Mutating a minibinder against Klebsiella CdiI

A tryptophan sits in a loop of CdiI, a ribonuclease toxin immunity protein from Klebsiella, among a patch of other aromatic and acidic residues. That patch is the site for our 80-residue minibinder. Nothing here is measured in a lab: the structures and the outcomes are all computed.

The target sequence: MSEYIFEKVDCDNDPEWVVKEFFNSLNLSGNLHFGVERIVDKCGFGIEDTYCHFPDLEGSDPDFYFQGIMFGVWGGEIVVDELTGYKYTLMASEKYCLIHPEEKHKFERLMNKLTYCS

The starting binder: MSDREKVRRIAKKFKKKIENLEDFSPEEKRFFKFLFRGIFANYPNEVVEEILAEELPDIDLEEFRELLKEYRERLKRRRR

Predicted structure:
Amino acid sequence: MSEYIFEKVDCDNDPEWVVKEFFNSLNLSGNLHFGVERIVDKCGFGIEDTYCHFPDLEGSDPDFYFQGIMFGVWGGEIVVDELTGYKYTLMASEKYCLIHPEEKHKFERLMNKLTYCS
Amino acid sequence: MSDREKVRRIAKKFKKKIENLEDFSPEEKRFFKFLFRGIFANYPNEVVEEILAEELPDIDLEEFRELLKEYRERLKRRRR
């Protein structure tokens, strides 16, 4: 089918493996563009068995009292700083566009914003 | 597929997964609470509440409703 976005993810030794698996899973479900769009807009979401959330320090839910970007998959959750999260999002978008050059136009605005934010 | 059909399909999948919620570890419960908030915030609140009441009548809808309401309000405050 399609190639993996992040190959050879090392769940045992890579402290950021959750972020890589999140984007791999998002791509496998056909939702990479949607997910990248949501991350650029800083809007949390969930699809299948993955989620991405942004902090809400002004709300009343302490689950959202964190700094950075939260990524979740079945079996793991991590909060990384914003620069790291945007870096992975840009890397995933770039790899997807190499695999699917016919869809590159859909990602151009998003990747420009990610470059500016990182 | 309409938003109603999509939400009902998702609710039925969760119905099977959460039938024995008390058997879930604290980590699994945390995972599903984050997942629920992310998934259902993508759909109109009226549709979600109607269908969750139909498909998942035994869950604590008030707790779920409050979690989703707070999450939706956060999305409205998102950074510009």

In the starting model, the binder's second helix lies across the target's Tyr51, His53, Phe64 and Trp74, with further contacts from the first and fourth helices. Each variant is made from the best design so far, the working design, and compared with it. Mutations are always in the binder, and since they come in groups, any explanation is an inference.

How does F31W+F32M+G38M alter recognition of the target? Prediction: recognition worsens sharply. The variant cannot be placed on CdiI with any confidence. Before, binder Phe31 rests against the target's Asp49, Tyr51, Val73 and Trp74, Phe32 also touches Trp74, and Gly38 makes a backbone hydrogen bond to target Gly46. Extra bulk at 31 or 38 may crowd these close approaches. The starting design stays.

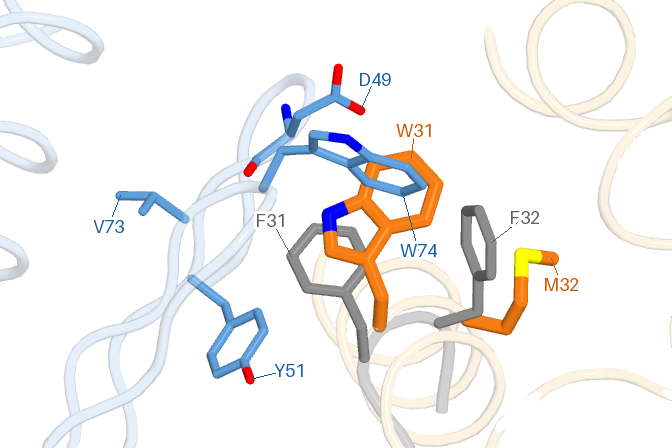
F31W and F32M, laid onto the earlier pose, with old side chains gray, new ones orange, and target Asp49, Tyr51, Val73 and Trp74 blue. Here and below, any dashes link polar atoms that lie close in one sampled model; the text goes by what most predictions agree on, which may be fewer bonds.

Is F34M+K76E better, worse or the same for binding? Prediction: better. Binder Met34 keeps the phenylalanine's contacts with target Tyr51, His53, Asp63, Phe64 and Met70, along with its backbone hydrogen bond to His53. A flexible chain may settle more easily among those rings. Position 76 has no lasting contact either way, while binder Glu28 now reaches the target's Trp74. This becomes the working design.

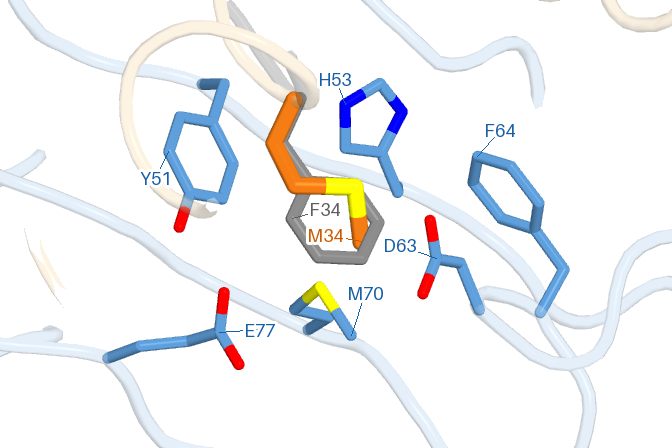
F34M among target Tyr51, His53, Asp63, Phe64, Met70 and Glu77.

What does R74L+R77V do to binding? Prediction: binding becomes much weaker. In the binder's fourth helix, Arg74 lies against target Asp56 and Phe64, and Arg77 forms a salt bridge with Asp56. Neither replacement holds on to the target, probably because short, uncharged chains offer an acidic loop little. Both arginines stay.

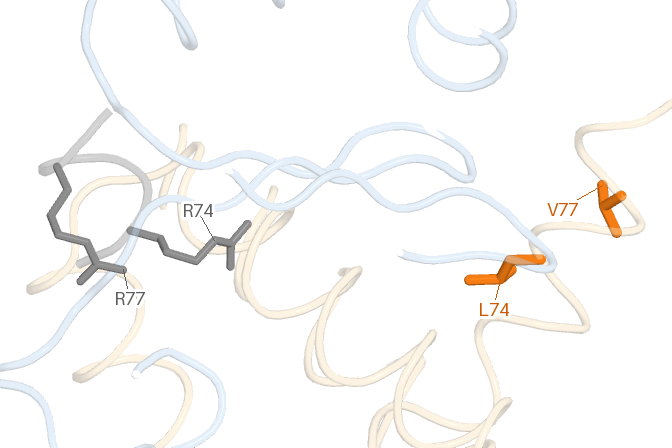
R74L and R77V, with the old binder laid onto the new pose and no target residue near enough to draw.

How does recognition change with F31L+L67K+E70K? Prediction: it worsens greatly. Binder Leu31 still meets target Asp49, Tyr51 and Trp74 but misses Val73, and the lysines lose the faint contacts their predecessors have near target Asp61. The binder shifts, and its Arg37 gives up salt bridges to Asp61 and Asp63 as its Lys33 takes them over. Simply adding positive charge near an acidic loop seems not to be enough. The variant is dropped.

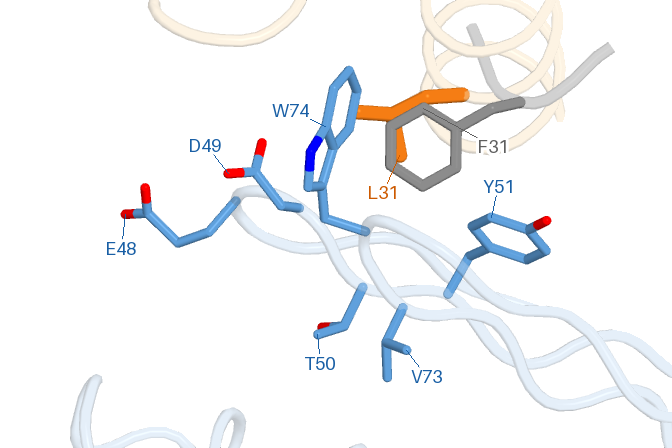
F31L beside target Asp49, Tyr51, Val73 and Trp74.

Does E28S+R77Y bind better, worse or the same? Prediction: far worse. Binder Ser28 loses the glutamate's contact with target Trp74, and Tyr77 cannot replace the salt bridge to target Asp56. As with valine, removing Arg77 accompanies a large loss, which suggests its charge helps here. Neither mutation is kept.

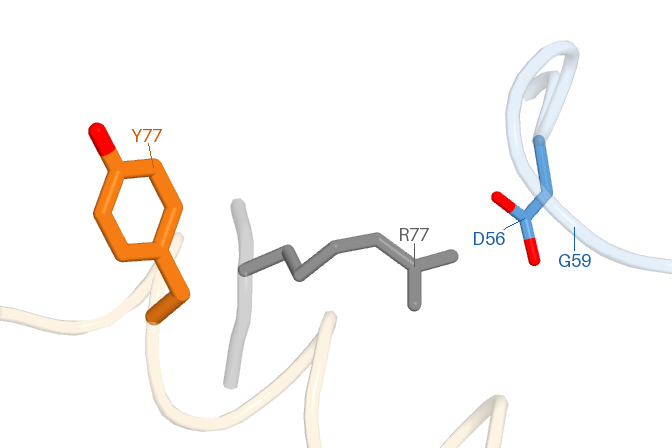
R77Y near target Asp56 and Gly59.

What consequence does I39L+I59L have for binding? Prediction: binding becomes stronger. Binder Ile39 touches target Gly46, whereas Leu39 reaches Ile47 as well. Moving the side chain's branch outward may improve the hydrophobic fit against this strand. Position 59, in a binder loop, stays off the interface. Both leucines join the working design.

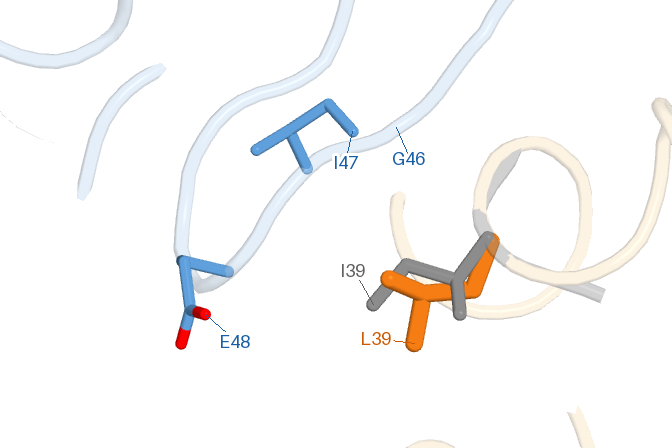
I39L beside target Gly46, Ile47 and Glu48.

How does K17H+E28F+R74Y affect recognition? Prediction: recognition is much poorer. Binder Lys17 has a salt bridge to target Asp49 and a hydrogen bond to the Glu48 backbone, while His17 manages only a hydrogen bond to Asp49. Binder Tyr74 finds the backbone of target Lys42 but forfeits the arginine's salt bridge to Asp56 and its bonds to the Phe54 and Pro55 backbone. Binder Phe28 keeps the contact with target Trp74, so the lost charge pairs are the likelier cause. The working design stands.

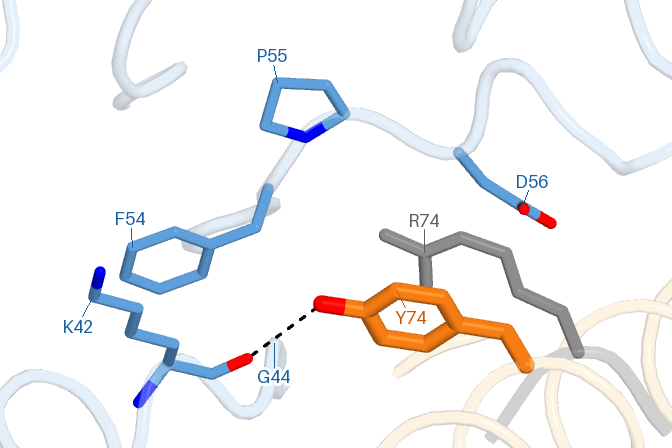
R74Y with target Lys42, Gly44, Phe54, Pro55 and Asp56.

Is K12R+F36L+K69R a better binder, a worse one or the same? Prediction: better. None of these positions holds a steady contact before or after, so direct contacts do not explain it. The pose does shift: binder Ile10 meets target Ile47 and Lys33 pairs with target Asp61, while binder Phe32 leaves target Trp74. All three mutations carry forward.

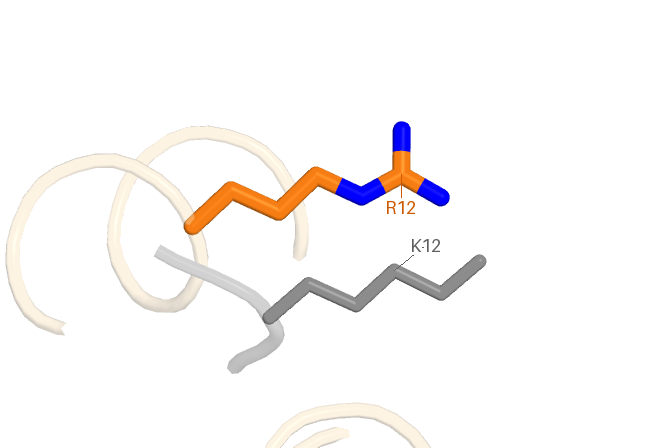
K12R, with no target residue close enough to draw.

What happens to binding with M34L+N45E+E70K? Prediction: it becomes much weaker. Binder Leu34 retains target Tyr51, His53 and Phe64 but no longer reaches Asp63 or Met70, as both phenylalanine and methionine could. Reach may therefore matter here. Position 45 stays clear of the target, and binder Lys70 only grazes target Ser60, although it removes a like-charge pairing with Asp56. The variant is set aside.

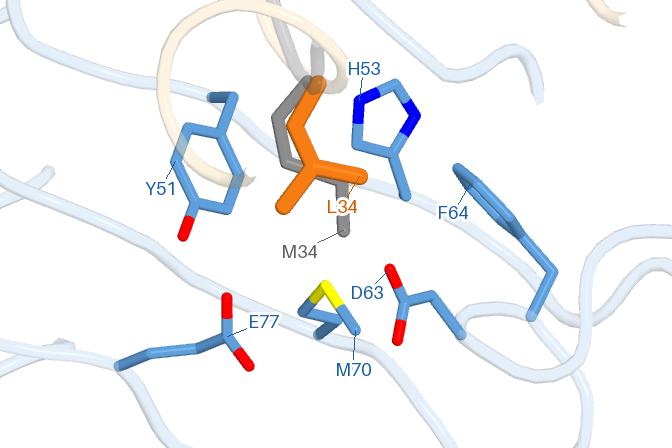
M34L among target Tyr51, His53, Asp63, Phe64, Met70 and Glu77.

How does K17M+E70N alter recognition? Prediction: recognition worsens markedly. Binder Lys17 lies against target Trp74 and pairs with Asp49, but Met17 does neither, and binder Asn70 loses the contact with target Ser60. The binder moves, and its Ile10 and Leu35 leave target Ile47. Together with the histidine result, this points to a need for positive charge at 17. The working design is unchanged.

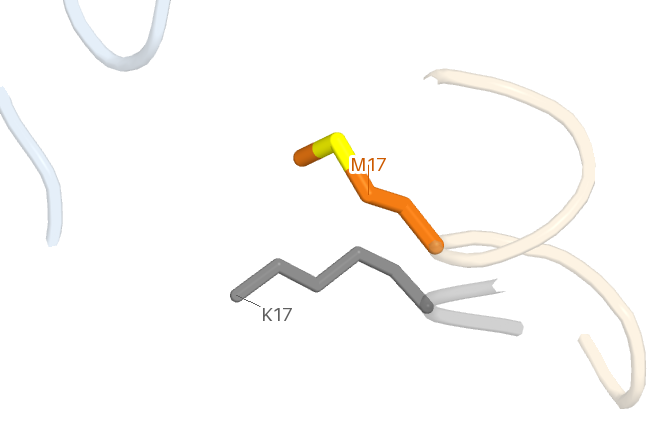
K17M, with the old binder laid onto the new pose and no target residue within drawing range.

Is I10A+F31D better, worse or the same? Prediction: far worse. No reliable complex emerges. Alanine removes most of the binder side chain that touches target Ile47. Aspartate at 31 would put a negative charge beside target Asp49 and between the rings of Tyr51 and Trp74, a likely mismatch. Both mutations are discarded.

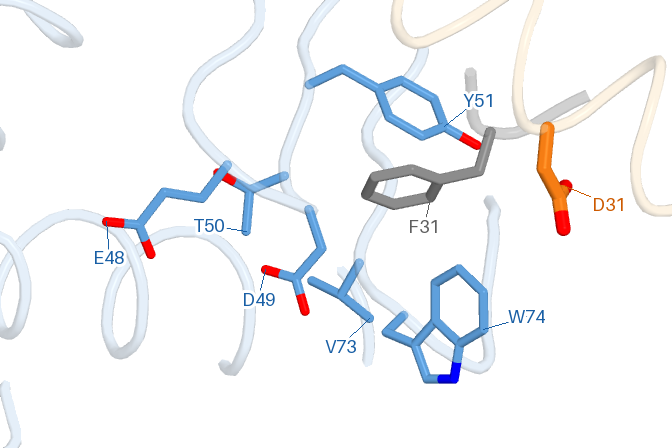
F31D beside target Asp49, Tyr51, Val73 and Trp74.

What does A11I+F31M mean for binding? Prediction: binding becomes stronger. Binder Met31 touches the same target Asp49, Tyr51 and Trp74 as the phenylalanine, and position 11 remains off the interface. Methionine may adapt better to the space, or Ile11 may steady the binder's fold, but the contacts cannot tell us. This is the new working design.

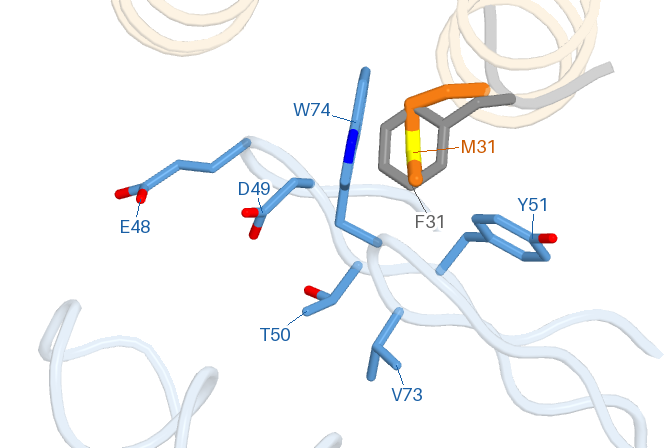
F31M beside target Asp49, Tyr51, Val73 and Trp74.

How does recognition respond to K33R+R37M? Prediction: it worsens greatly. Binder Arg33 preserves the lysine's salt bridges to target Asp61 and Asp63. Binder Met37 keeps target Phe64 but loses the arginine's contact with His53 and its salt bridge to Asp56. That makes 37 the stronger suspect, since arginine can both lie against rings and pair with an acid. Neither change is retained.

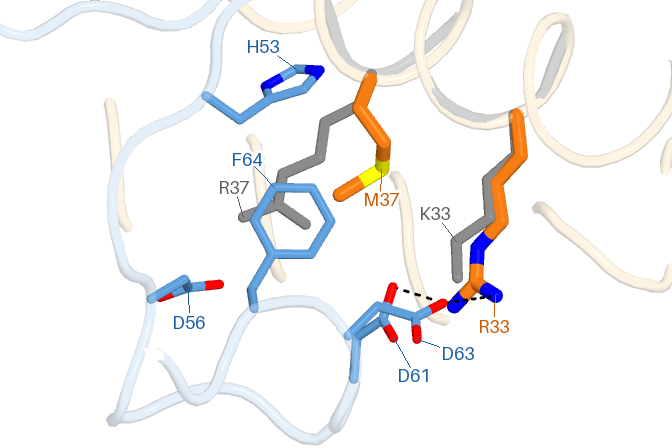
R37M and K33R with target His53, Asp56, Asp61, Asp63 and Phe64.

Does L35K+N42H bind better, worse or the same? Prediction: worse. Binder Lys35 exchanges the leucine's packing along target Gly46, Ile47 and Glu48 for a hydrogen bond to the Glu48 backbone. Binder His42 gives up the asparagine's bond to the target Gly44 backbone and contacts target Phe34 and Arg38 instead. The new contacts apparently do not repay the old, and the working design stays.

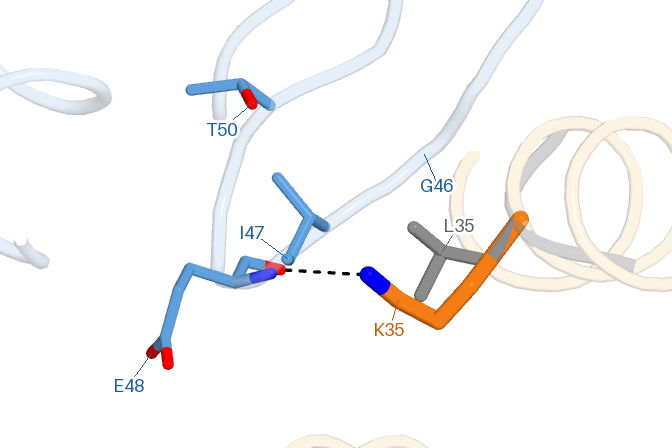
L35K beside target Gly46, Ile47, Glu48 and Thr50.

What consequence does K33L+L35W have? Prediction: binding becomes much weaker. Binder Leu33 loses the salt bridges to target Asp61 and Asp63. Trp35 touches target Gly46 and Glu48 and bonds to the Glu48 backbone but, like lysine, misses Ile47. Binder Arg37 also parts from target His53 and loses its Asp56 salt bridge. Lost charge and added bulk could both contribute. The variant is dropped.

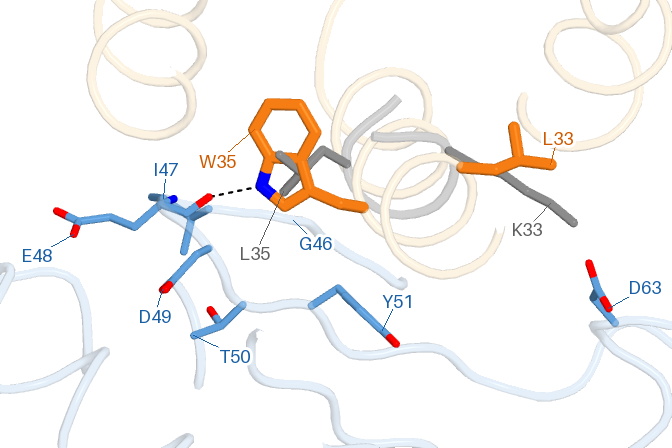
L35W and K33L with target Gly46, Ile47, Glu48, Asp49 and Asp63.

How does R30F+E70D alter recognition? Prediction: recognition worsens. Binder Arg30 forms salt bridges with target Asp63 and Glu77, whereas Phe30 merely brushes them and Tyr51. The shorter binder Asp70 only skims target Gly59 and Ser60. A neutral ring is probably a poor partner for these acids. Neither mutation is adopted.

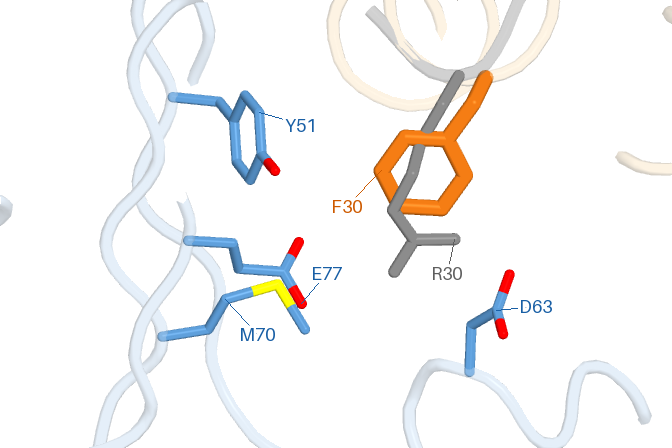
R30F near target Tyr51, Asp63, Met70 and Glu77.

The best design overall carries A11I+K12R+F31M+F34M+F36L+I39L+I59L+K69R+K76E. It has a confidently modelled interface and is predicted to bind far better than the start.

Its sequence: MSDREKVRRIIRKFKKKIENLEDFSPEEKRMFKMLLRGLFANYPNEVVEEILAEELPDLDLEEFRELLREYRERLERRRR

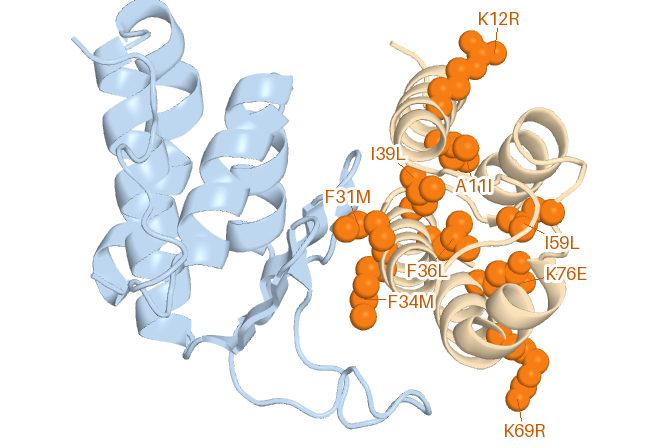
The final complex, with the target pale blue, the binder pale orange and side chains that differ from the start as orange spheres.

For this target, the predictions favor a hydrophobic center flanked by positive charge, mostly on the binder's second helix. Methionine suits binder position 31, against target Tyr51 and Trp74, and position 34, against Tyr51, His53, Phe64 and Met70. Leucine suits 35, along target Gly46 to Glu48, with Asn42 bonding to the Gly44 backbone nearby. Around these, binder Lys17 pairs with target Asp49, Arg30 with Asp63 and Glu77, Lys33 with Asp61 and Asp63, and Arg37 and Arg74 with Asp56.

The predictions argue against neutralizing those basic residues or Arg77, placing a charge or a tryptophan at 31 or 35, and using leucine at 31 or 34. They also favor keeping binder Glu70 despite its nearness to target Asp56, as every variant that replaces it fares worse. Each of those carries other mutations too, so this, like the other preferences, is a lead to test one position at a time.